Client: The surface my nanobody covers is a patch made mostly of loops, on a blue (type 1) copper domain-containing protein from Halomicrobium zhouii.

The target is: MAGCGGGGSSEPQGEVTAEVTLTEDEAFDPLRVHVAEGEAVRWINETGERRTVRANTEVDGSNEWELDLAIEAGETGAHTFQSSGVYSYHDAQDTHFLMCGAVAVGDTSEDDVGSLPCE

The starting binder is: QVQLVESGGGLVQAGGSLRLSCAASGSISNIWDRGWYRQAPGKQRELVAAINRNGFKIYADSVKGRFTISRDNAKNTVYLQMNSLKPGDTAVYYCNLGDKVGSKIVDYWGQGTQVTVSS

Consultant: Every structure and outcome here is predicted, and none is measured. Numbering runs sequentially along each chain, not by an antibody scheme. Each round mutates the baseline, the best binder so far.

Client: G98 in CDR3 only grazes target H96. Does predicted binding rise after G98D?

Consultant: No, it falls. The aspartate hydrogen-bonds to target H96, but binder I105 and D107 lose their contacts with that histidine, apparently a poor trade.

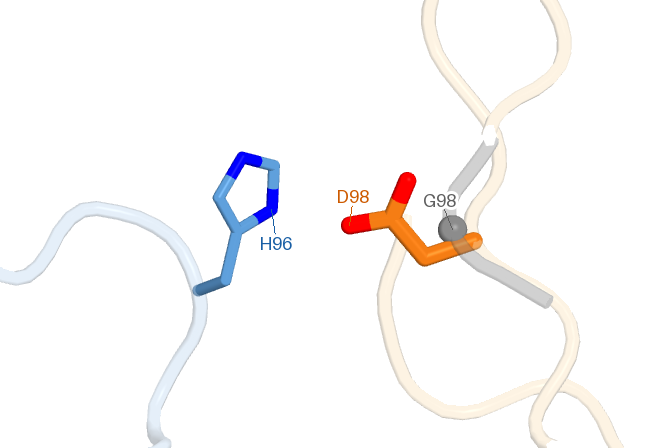
G98D beside target H96, with the old side chain gray, the new one orange and the target blue. The close-ups each come from a single predicted structure, whose polar contacts are dashed; the text follows the consensus of the predictions, so the two can differ.

Client: D33 in CDR1 hydrogen-bonds to target H96 and rests against it and F97. Binder K57 in CDR2 skims target E58 and F97. Does D33S/K57E show enhanced predicted affinity over the baseline?

Consultant: No, greatly diminished. No reliable binding arrangement emerges, so the new contacts are unknown, and this round cannot apportion the blame.

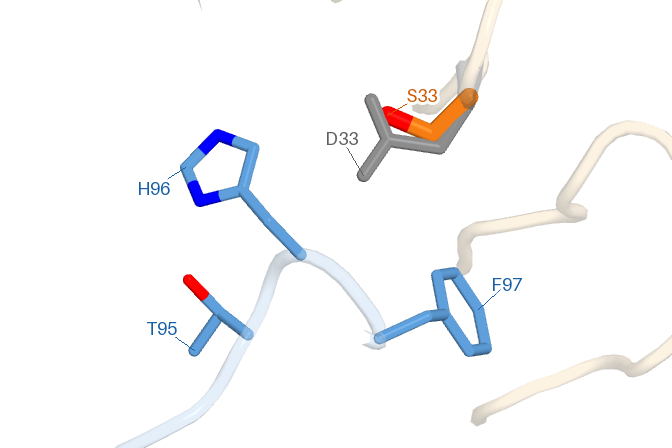
D33S with target T95, H96 and F97.

Client: I105 in CDR3 lies against target H96 and L98. Does I105V weaken or strengthen the modelled association?

Consultant: It does neither. Valine reaches the same residues, suggesting that isoleucine's extra carbon adds little. The baseline keeps isoleucine.

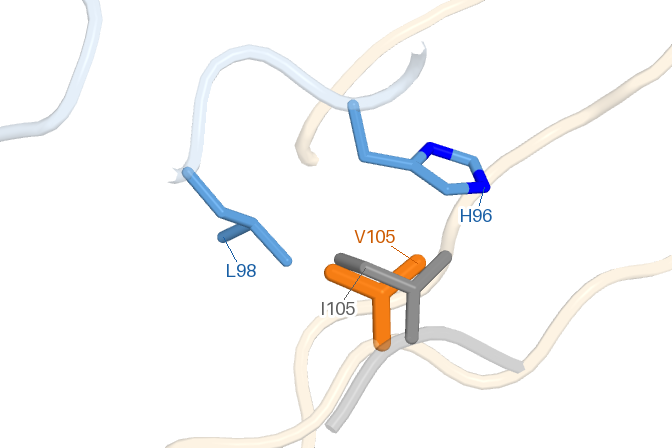
I105V with target H96 and L98.

Client: In CDR2, F56 nestles against target V59, F97, L116 and P117, while binder I58 meets target F97. Is F56R/I58V a predicted improvement or regression?

Consultant: A large regression, and the binder can't be placed with confidence. Putting a charge into a hydrophobic cluster is a plausible cause, though the smaller valine may contribute.

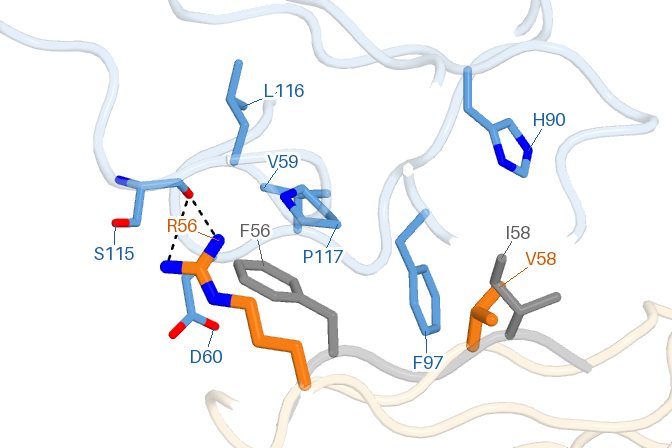
F56R/I58V with target residues including V59, F97, L116 and P117.

Client: Back to binder D33, which touches target F97 and bonds to H96. Does D33S alone reduce predicted affinity?

Consultant: Yes, it reduces it. Serine still meets target F97 but loses H96, probably because it is too short. The drop is smaller than with D33S/K57E, implying that K57E adds harm in that pair.

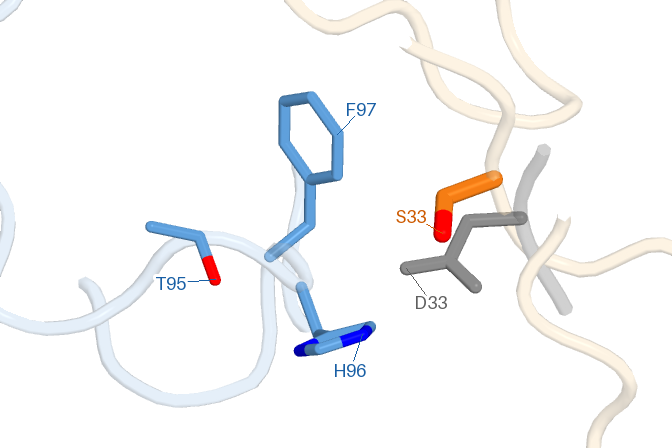
D33S beside target T95, H96 and F97.

Client: In CDR2, N54 brushes target E119, and binder K57 has just marginal contact with target E58 and F97. Does computed binding rise after N54D/K57T?

Consultant: Yes, it rises, and both mutations enter the baseline. The aspartate has no stable target contact, the threonine skims the same residues as the lysine, and binder R53 loses its hydrogen bond to the backbone of target E119. These contacts don't explain the gain, and neither mutation can take sole credit.

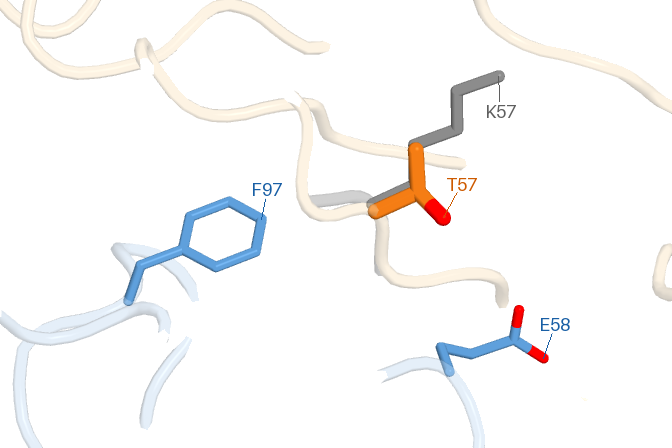
K57T with target E58 and F97.

Client: Binder F56 now sits against target V59, F97, S115, L116 and P117. Does F56P show enhanced predicted affinity?

Consultant: No, diminished. Proline retains only target P117. Its small ring probably cannot span the patch as phenylalanine does.

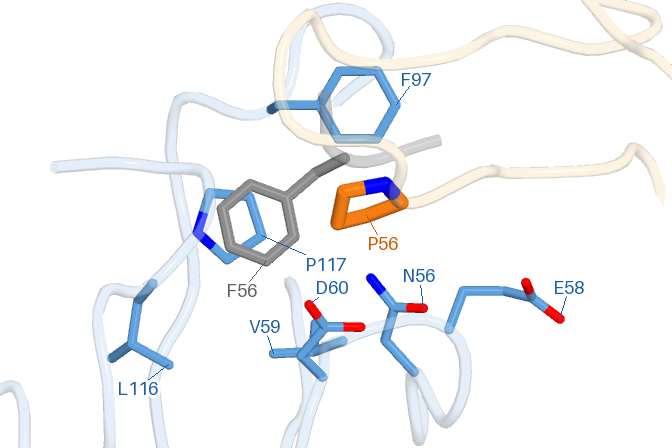
F56P with target residues including V59, F97, L116 and P117.

Client: D33N swaps the acid that bonds to target H96 and touches F97 for an amide. Does it weaken or strengthen the modelled association?

Consultant: It weakens it. Asparagine keeps target F97 but loses H96. Since it is about the size of aspartate, length alone seems insufficient, and the histidine may need the carboxylate as its partner.

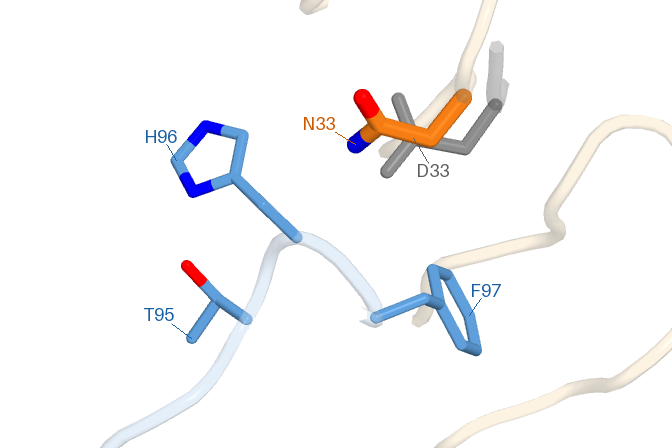
D33N with target T95, H96 and F97.

Client: I51 in CDR2 scarcely reaches target F97. Is I51E a predicted improvement or regression?

Consultant: A regression. Glutamate makes equally faint contact, so the interface offers no explanation. The charge might disturb the binder's own packing.

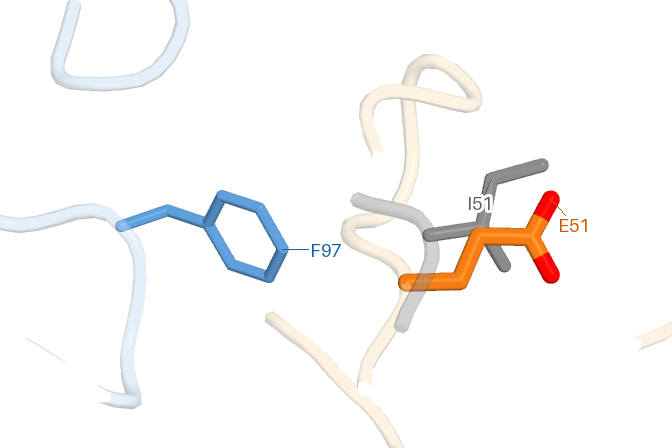
I51E with target F97.

Client: Binder I58 leans on target F97. Does I58R reduce the expected affinity?

Consultant: No, it raises it, and I58R joins the baseline. Arginine keeps target F97, lies against H90 on a target strand, and hydrogen-bonds to both H90 and the backbone of target D94. Binder K64 also gains a salt bridge to target E58. Arginine's hydrocarbon stem likely stands in for isoleucine while its tip reaches new polar partners.

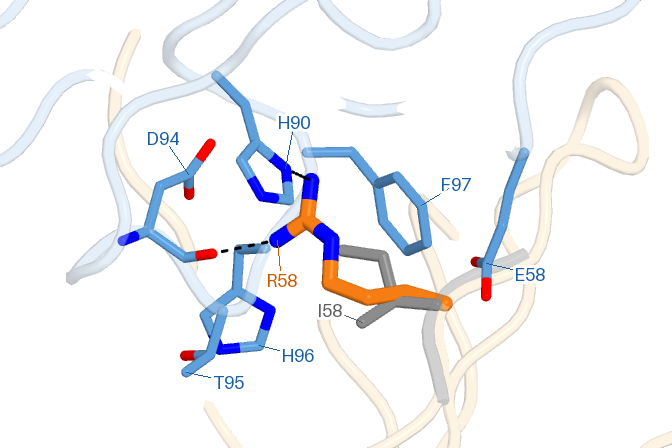
I58R with target residues including H90, D94 and F97.

Client: Binder F56 covers target V59, F97 and S115 through P117, while binder G98 hardly meets target H96. Does predicted binding rise after F56M/G98S?

Consultant: No, it falls sharply. Methionine holds target S115 through P117 but loses V59 and F97, and serine hydrogen-bonds to target H96. The lost hydrophobic contact is a likely cause, but neither mutation is tested alone.

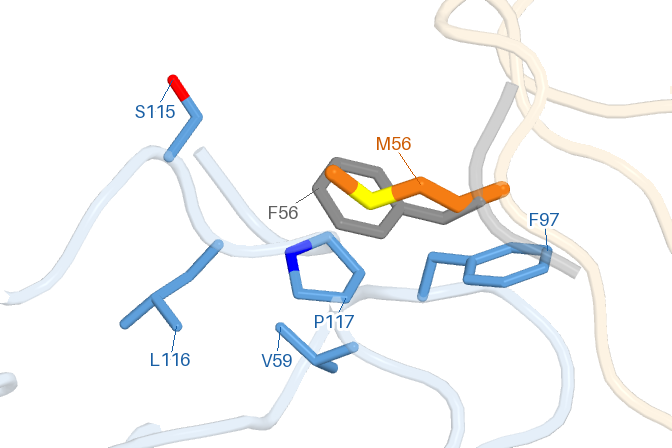
F56M with target V59, F97, S115, L116 and P117.

Client: D33G removes the side chain that engages target H96 and F97. Does it show enhanced computed affinity over the baseline?

Consultant: No, greatly diminished. Glycine makes no lasting contact with the target. Serine and asparagine at least keep target F97, which may explain their smaller losses, and glycine could also loosen the loop.

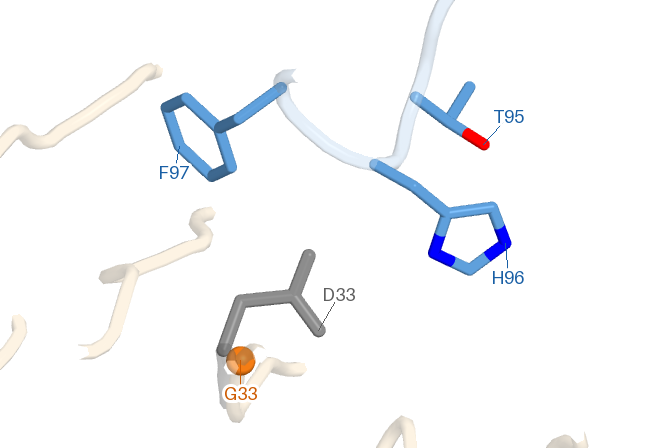
D33G with target T95, H96 and F97.

Client: F56E puts an acid in place of the ring lying on target V59, F97 and S115 through P117. Does it weaken or strengthen the predicted association?

Consultant: It weakens it severely. Glutamate keeps only target P117. Binder N52 loses its hydrogen bond to that proline's backbone, and binder K64 loses its salt bridge. Binder T57 gains hydrogen bonds to target E58, and binder R58 a salt bridge to target D94, but these apparently cannot replace the ring's packing.

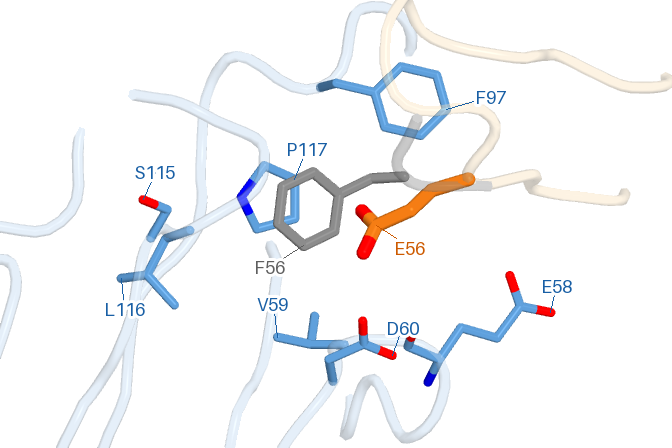
F56E with target residues including E58, V59, F97 and P117.

Client: Y59 in CDR2 only brushes target E58. In terms of predicted binding, is Y59H an improvement or a regression?

Consultant: An improvement, so it is carried forward. Histidine hydrogen-bonds to target E58 through both backbone and side chain. Binder T57 also bonds to that glutamate, while binder K64 gives up its salt bridge there. The smaller ring may let this stretch of CDR2 settle around the acid.

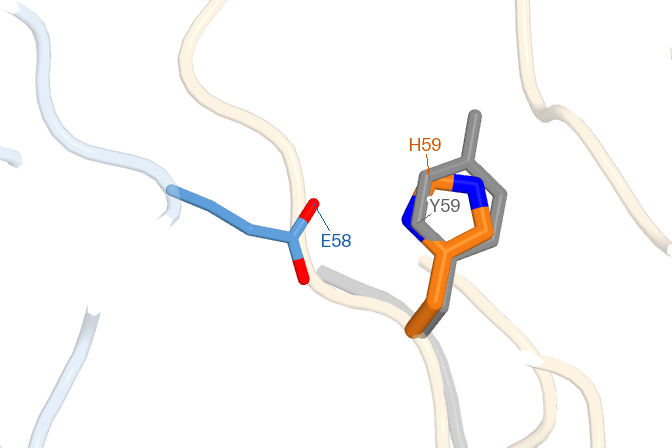
Y59H with target E58.

Client: Binder F56 still spans target V59, F97 and S115 through P117. Does F56L reduce modelled affinity?

Consultant: Yes, it reduces it greatly. Leucine touches only target P117. Being hydrophobic seems insufficient here without the reach and flat face of an aromatic ring.

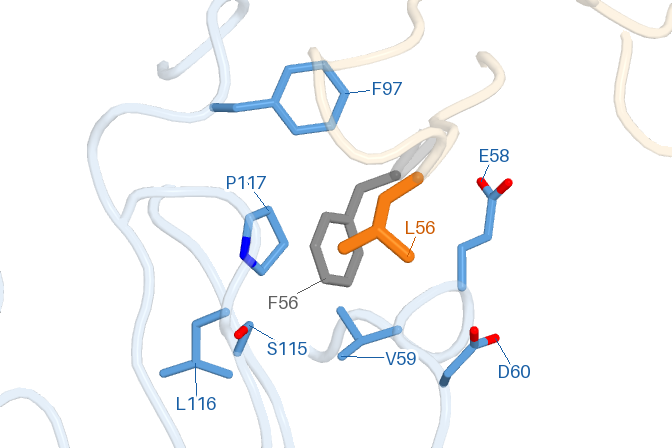
F56L with target residues including V59, F97, L116 and P117.

Client: Binder F56 has those same partners, and binder T57 hydrogen-bonds to target E58. Does predicted binding rise after F56R/T57G?

Consultant: No, it falls steeply. Arginine trades the ring's packing for hydrogen bonds to target S115, and glycine only grazes target E58. The backbone of binder R58 now bonds to target E58, and binder K100 meets target L98. Losing the ring probably matters, as in the other F56 variants, though the threonine's share can't be separated.

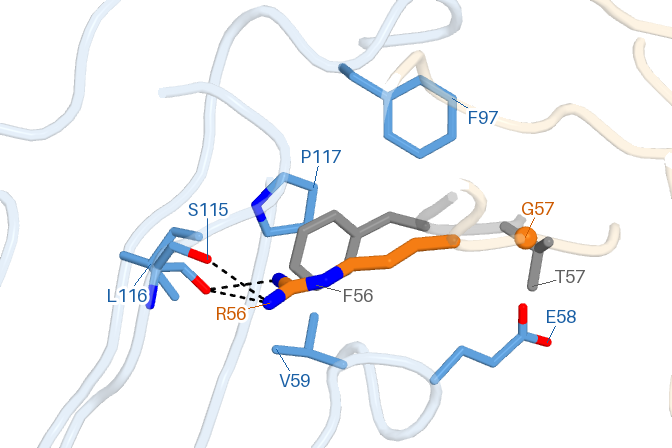
F56R/T57G with target residues including E58, F97 and S115.

Client: Which design comes out best overall?

Consultant: The one carrying N54D/K57T/I58R/Y59H. It is predicted to bind far better than the start, and its interface is modelled with confidence.

Its sequence is: QVQLVESGGGLVQAGGSLRLSCAASGSISNIWDRGWYRQAPGKQRELVAAINRDGFTRHADSVKGRFTISRDNAKNTVYLQMNSLKPGDTAVYYCNLGDKVGSKIVDYWGQGTQVTVSS

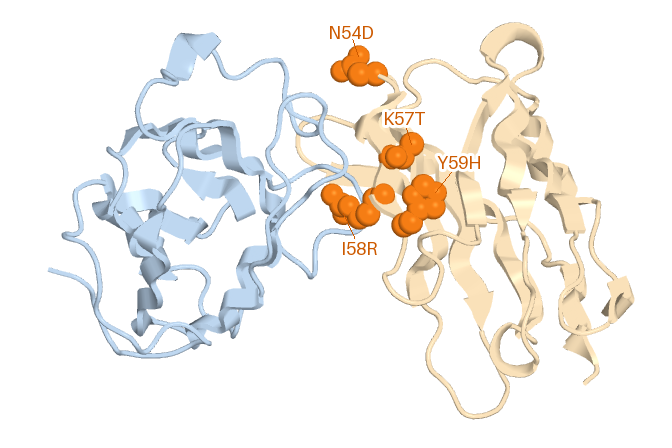
The whole final complex, with the target pale blue, the binder pale orange and the side chains that differ from the start as orange spheres.

Client: So what does this target want from a binder?

Consultant: The predictions favor a binder that surrounds target H96 and F97. That means phenylalanine at binder position 56, bridging target V59, F97 and S115 through P117, and aspartate at binder position 33, bonding to target H96. Binder W32, I105 and D107 also engage that histidine, and valine serves about as well at 105. Binder A50 and N52 flank target F97, and framework Y37 bonds to target T95, though their importance is untested.

Around that core, the predictions favor polar side chains in CDR2: arginine at 58 to reach target H90 and D94, and histidine at 59 with threonine at 57 to hold target E58. They disfavor replacing binder F56, even with leucine, shortening or neutralizing binder D33, and placing acids at binder positions 51, 98 and probably 57. New hydrogen bonds appear to help when they add to the core contacts, but not when they displace them.